# A minibinder at a methionine-rich helical surface

Let's begin with a single methionine, its flexible, oily side chain lying within reach of both helices of a small binder. It belongs to our target, the viral A-type inclusion protein from Aequorivita. Every structure and binding effect you will meet here is computed, and none is measured.

Here is the target, possibly one domain of the protein: MKNLIWLGLTILLMSSCNNKEKSETVPVNTEVTQMQRIVAVHDALMPKMSTIGELSGKIQASIDVENPDDEKVSVLNDLKAANADMMEWMKDFGKNFTFEEINKGAPLSEEKQELLKSYEKSVNQLQEQMNTAIENGNKLIE

And here is our starting minibinder, 64 residues long: NEEKIKEIKEYRERMSALIDEAIEIAASGSGEVTIEEAEQIIENFAGFFKRWVKKVLKKIKASQ

Predicted structure:
């Protein structure tokens, strides 16, 4: 485990919105920015990739290759697609925003602010996709 | 805790595959991902990975 383990900024992703914003004694910034909301959703989805991988393996192993159950095949494909879409989302998001913009609150250009709106929509859609695939996978494994 | 360590290793391999893909696209000269964009993707992936690993390690520490 190389230097990649040591580079996490997120430790204090300010998801602790209430750590400094109590009643009126610390009336600084009470809002979570759009970037912070997107990163929070993304971070919540990270452990679900491992869950999806495990479900995929169990469902794959349960499929009778000579008489494959249509529902199992469909759910397996949905699980694989969800993980693939998460990886693609991360690549596209990471391509379009700098480390400083994502992790340190660096200001965004007008063009990037508009682009960020599409990423909030897509990350919420991805969350729904991943959660649905997991739910359907769990029903098949019981 | 072995299970959580396994999760970190699996995630690392997924990131490595995406990094390899970004490098290959940039090297192709297609313009889909430039070298500068690939460098940015890689830096951002390191940040995502570090955030995830820290959460996992915190859970391990809490279980001790």

That methionine is the target's Met90. We explore the surface around it in steps, each making a mutation in the current lead, the best design so far.

## The rim and the binder's second helix

We start with E10H. The binder's Glu10, on its first helix, only grazes the target's Ser50. The variant ranks lower. It cannot be placed reliably on the target, so we have no new contacts to explain why.

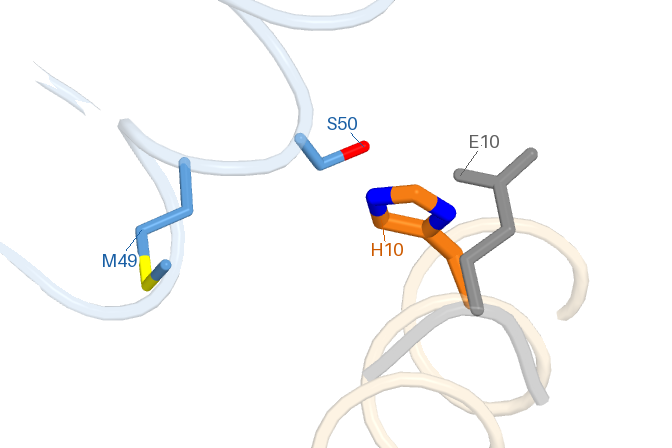
E10H beside the target's Met49 and Ser50, with the old side chain gray, the new one orange and target residues blue. In every panel, a dashed line is a polar contact in that particular model; the text follows the consensus of the predictions, so the two can differ.

Next is Q40F, on the second helix. The binder's Gln40 hydrogen-bonds to the target's backbone at Gly94, Lys95 and Phe97, and rests against Thr98. Computed binding goes down. The new pose is uncertain, but a phenyl ring cannot make those hydrogen bonds, which is a likely cost.

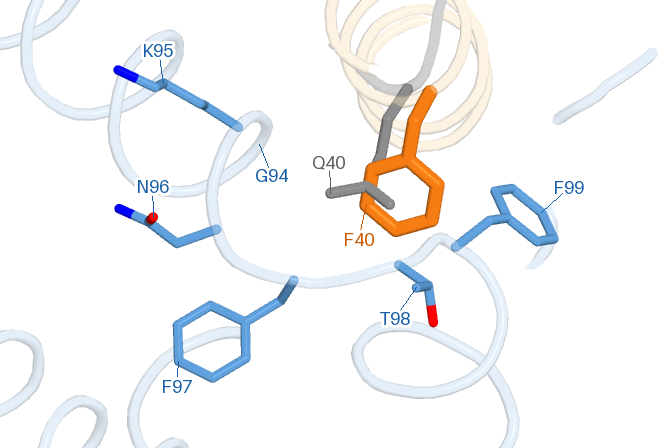
Q40F, overlaid on the earlier pose, along the target's Gly94 to Phe99.

R51L replaces an arginine that forms a salt bridge with the target's Asp43 and a hydrogen bond with Asn103. This design is predicted to bind worse. No dependable pose emerges, though leucine presumably leaves both polar partners unsatisfied.

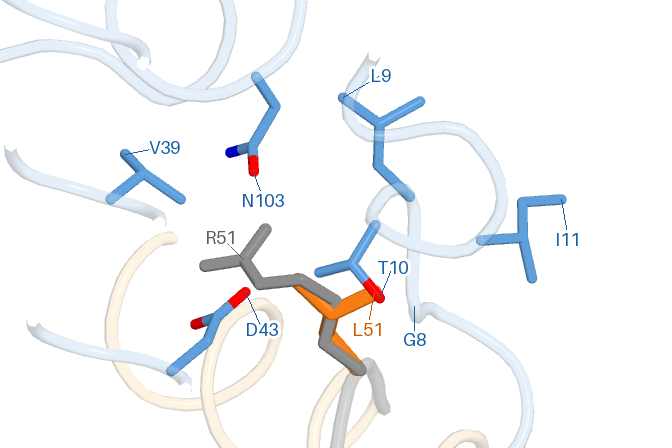
R51L, overlaid on the earlier pose, near the target's Val39, Asp43 and Asn103.

With E10K, we reverse the charge of the glutamate beside the target's Ser50. It ranks lower, with no trustworthy pose. Since histidine also loses here, the acidic group may matter more than its light contact suggests.

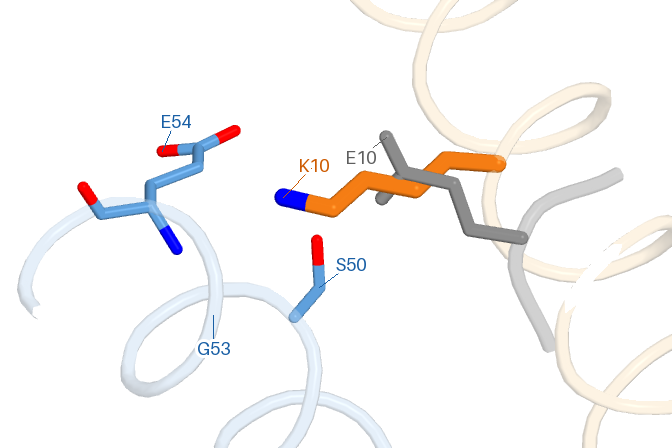
E10K, overlaid on the earlier pose, with the target's Ser50, Gly53 and Glu54.

Now take F48L. The binder's Phe48 nestles among the target's His42, Met90, Phe93 and Ile102. Computed binding goes down. The variant's placement is unclear, but leucine is plausibly too small to span that hollow as the ring does.

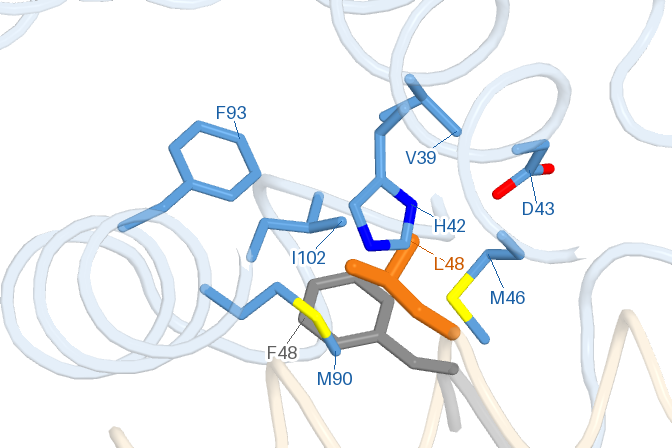
F48L, overlaid on the earlier pose, among the target's His42, Met90, Phe93 and Ile102.

I8P changes a first-helix isoleucine that has no lasting contact with the target. The variant is predicted to bind worse, and its pose is unresolved. Proline lacks the backbone hydrogen that a helix relies on, so the harm may be to the binder's own fold. Our starting design is still the current lead.

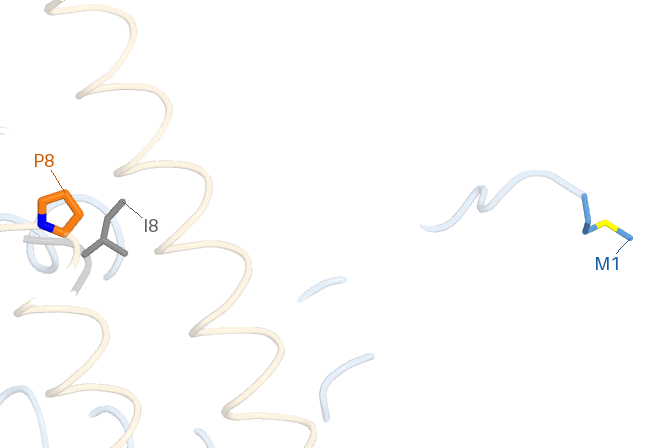
I8P, shown with the target's Met1.

## The target's Pro47 and nearby methionines

In W52F, we change a second-helix tryptophan that leans on the target's Pro47. The design ranks higher and becomes the current lead. Phe52 touches both Met46 and Pro47 on the target, and the binder's Arg14 gains a hydrogen bond to the target's Met49 backbone. The smaller ring may let the surfaces settle closer.

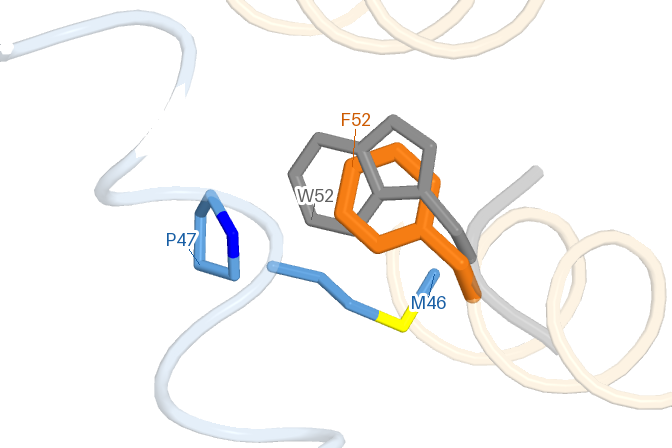
W52F beside the target's Met46 and Pro47.

Over on the first helix, E7M replaces a glutamate that just brushes the target's Pro47 and Ser50. Computed binding goes up, and we carry the mutation forward. Met7 lies against both residues, probably because a flexible, nonpolar chain suits the proline ring better than a charge does.

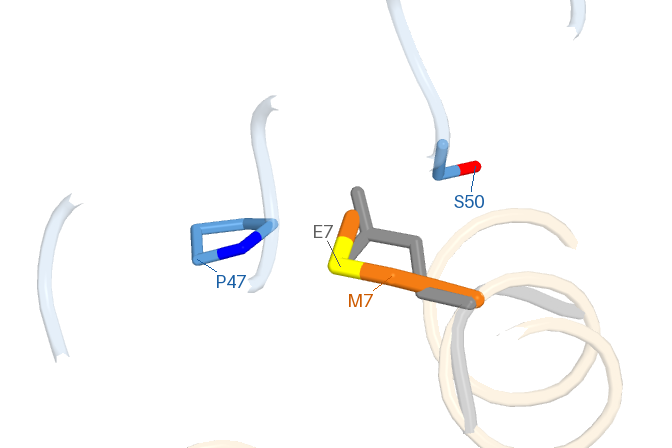
E7M by the target's Pro47 and Ser50, with the old binder overlaid on the new pose.

F45L takes us to the second helix, where Phe45 meets the target's Met90 and Lys91. The variant is predicted to bind better and becomes the current lead. Leu45 keeps only the Met90 contact, while the binder's Leu18 now reaches Lys91. Trimming the ring perhaps gives its neighbors room to adjust.

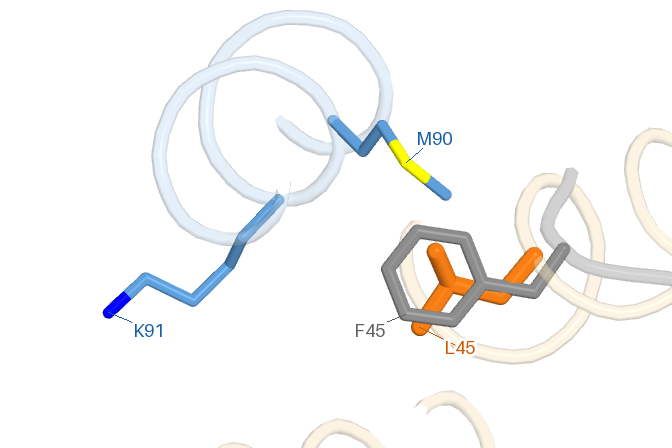
F45L with the target's Met90 and Lys91.

Then comes Y11N. Tyr11, on the binder's first helix, lies against the target's Met46, Met49 and Met90. The design ranks far higher, so this mutation stays too. Asn11 hydrogen-bonds to the backbone of Met46, and the binder's Met15 gains contact with that same methionine. Meanwhile, the binder's Leu18 lets go of the target's Lys91, and Leu45 of Met90. The benefit could come from the new bond or from shedding a bulky ring.

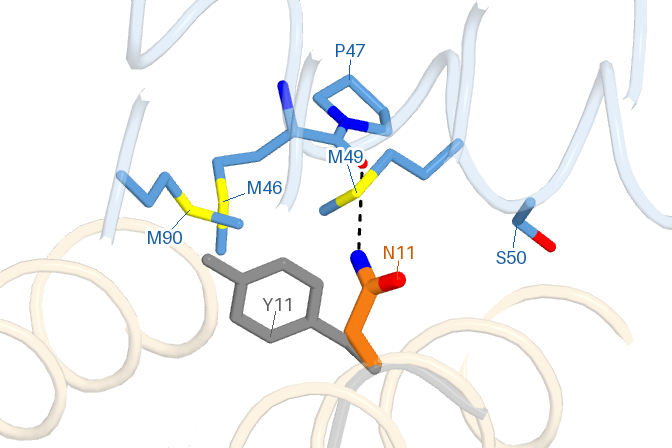
Y11N among the target's Met46, Met49 and Met90.

## Around the target's Gly94 and Lys95

Our next step is I41D. Ile41, on the binder's second helix, rests against the target's Lys91 and Lys95. Computed binding goes down sharply. Asp41 touches only Lys95, with no salt bridge. The binder's Glu32 and Glu37 lose their hold on that lysine, and Gln40 loses its bond to the target's Gly94. Remember that lysine has a long hydrocarbon stem: this position seems to meet the stems, where an acid is poorly suited.

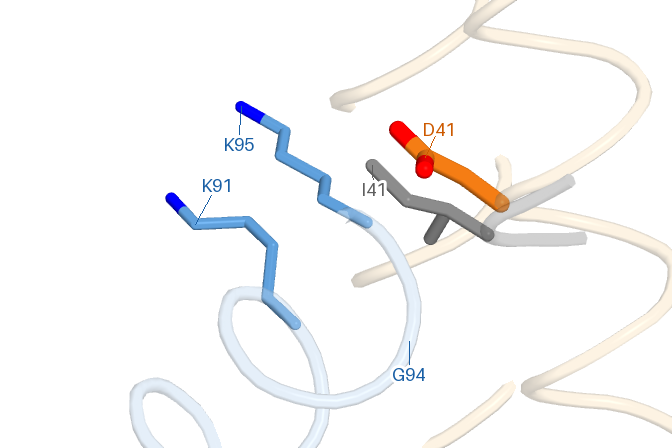
I41D with the target's Lys91, Gly94 and Lys95.

One turn along is N44M. The binder's Asn44 hydrogen-bonds to the target's backbone at Gly94, Phe97 and Phe99, and sits against Gly94 and Ile102. The variant is predicted to bind far worse, leaving the current lead in place. Met44 touches the target's Met90, Gly94 and Ile102, but the hydrogen bonds vanish and the binder's Phe48 parts from Met90. Oily contact apparently cannot replace a well-placed amide.

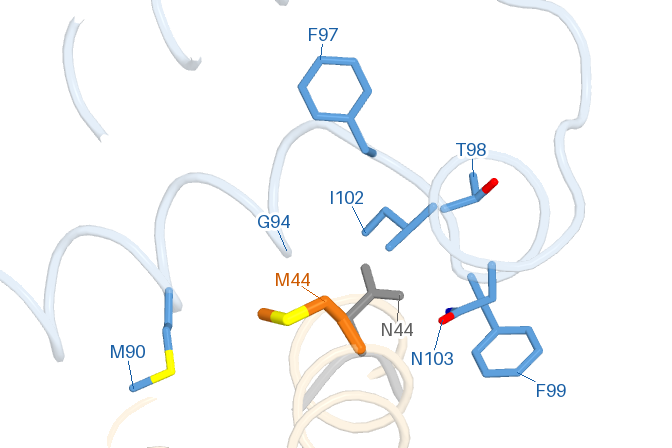
N44M among the target's Met90, Gly94, Phe97, Phe99 and Ile102.

## The face of the binder's first helix

N11I revisits the asparagine bonded to the target's Met46 backbone. The design ranks about the same, and we keep Asn11. Ile11 contacts the target's Met46 and Ser50 without that bond, and the binder's Arg14 loses its bond to the target's Met49. This suggests that the large gain from Y11N owes more to removing tyrosine than to adding a hydrogen bond.

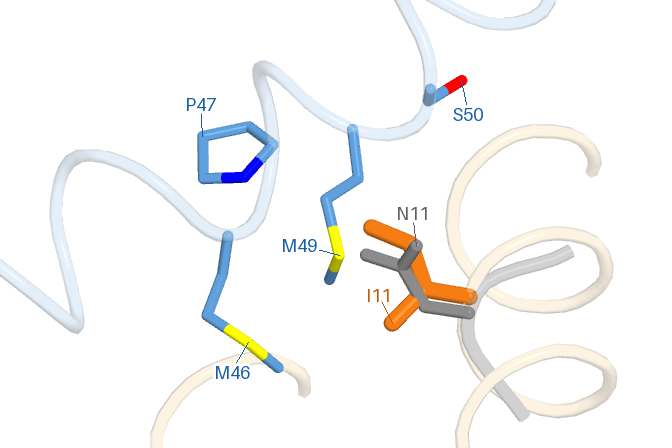
N11I beside the target's Met46, Met49 and Ser50.

L18I reshapes a leucine lying against the target's Met87 and Met90. Computed binding holds roughly steady, so Leu18 stays. Isoleucine keeps both contacts and adds the target's Lys91; either branched shape seems to fit.

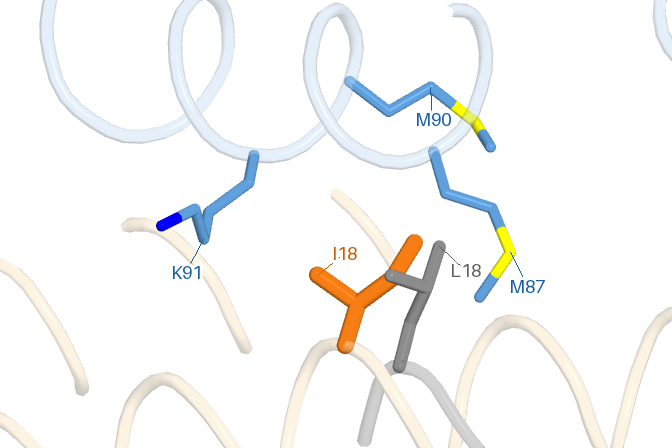
L18I with the target's Met87, Met90 and Lys91.

## The charged edges

E37D shortens a second-helix glutamate that rests on the target's Lys95. The ranking hardly moves, and we retain Glu37. Aspartate keeps the charge and the contact, so length appears to matter little.

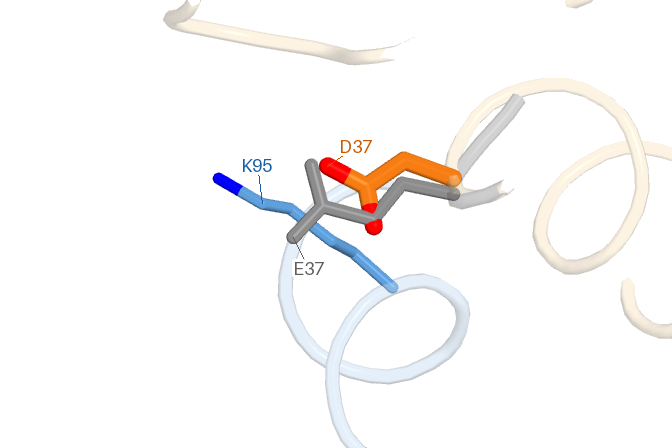
E37D next to the target's Lys95.

Farther down that helix, K55F replaces a lysine that forms a salt bridge with the target's Asp43. The variant is predicted to bind about as well, and is not carried forward. Phe55 gives up the bridge and merely skims the target's Pro47. Perhaps the binder's Arg51 is partner enough for Asp43.

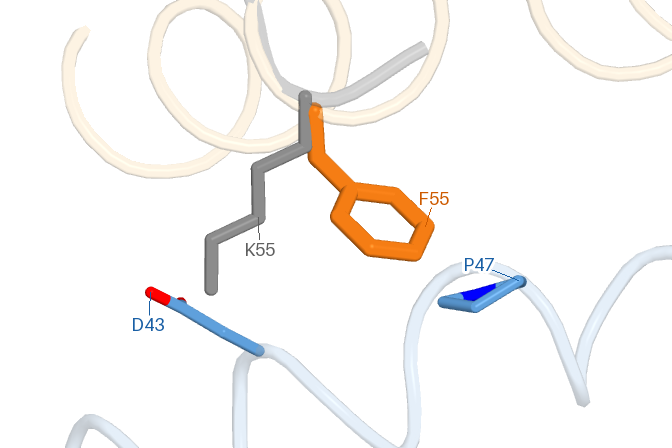
K55F near the target's Asp43 and Pro47.

Now consider E43Y. The binder's own Glu43 touches the target's Phe99 and sits near its like-charged Glu100. Computed binding is essentially unchanged, and the current lead stands. Tyr43 keeps the Phe99 contact while removing the charge, which suggests that any repulsion costs little.

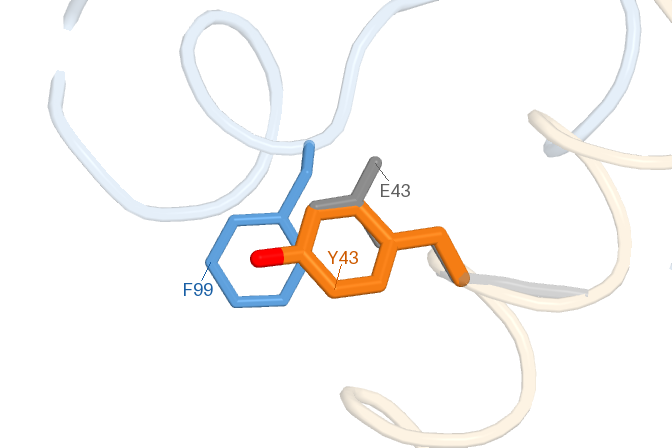
E43Y beside the target's Phe99.

Back on the first helix, E21F replaces a glutamate that forms a salt bridge with the target's Lys91, close to the target's acidic Glu88. The design ranks far lower. The binder adopts a different pose, with Phe21 against the target's Met49. The salt bridge may help position the binder, or the new ring may draw it toward another oily patch.

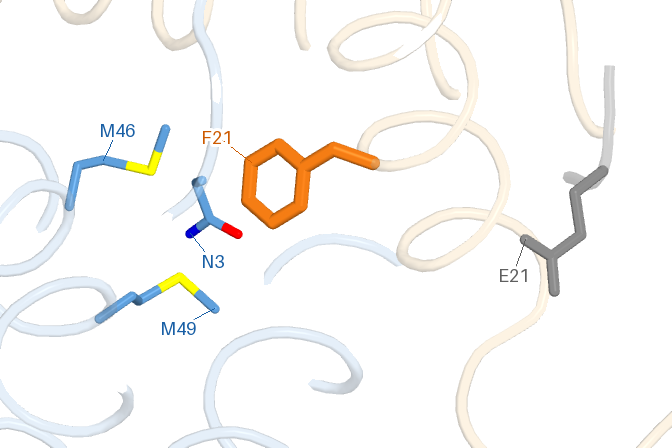
E21F with the target's Met46 and Met49, the old binder overlaid on the new pose.

## The interface as a whole

Our best design carries E7M+Y11N+F45L+W52F. It ranks far higher than the start, and its interface is predicted with confidence.

Here is its sequence: NEEKIKMIKENRERMSALIDEAIEIAASGSGEVTIEEAEQIIENLAGFFKRFVKKVLKKIKASQ

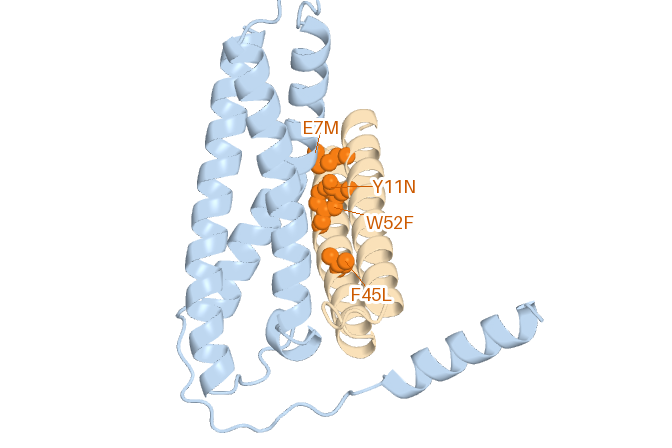
The whole final complex, with the target pale blue, the binder pale orange and side chains that differ from the start as orange spheres.

So what does this target want? Around its methionines and Pro47, the predictions favor moderate bulk on the binder: methionine at 7, asparagine or isoleucine over tyrosine at 11, leucine or isoleucine at 18, leucine over phenylalanine at 45, and phenylalanine over tryptophan at 52. Trimming has limits, since position 48 prefers its ring to leucine.

They also favor keeping the binder's Gln40 and Asn44 for the target's backbone, Ile41 for its lysine stems, Arg51 for its Asp43, Glu21 for its Lys91, and Glu10, which hydrogen-bonds to the target's Ser50 in the final model. Binder positions 37, 43 and 55 tolerate the mutations tried. The predictions argue against proline in the first helix, an acid at 41, and trading those polar anchors for oily side chains.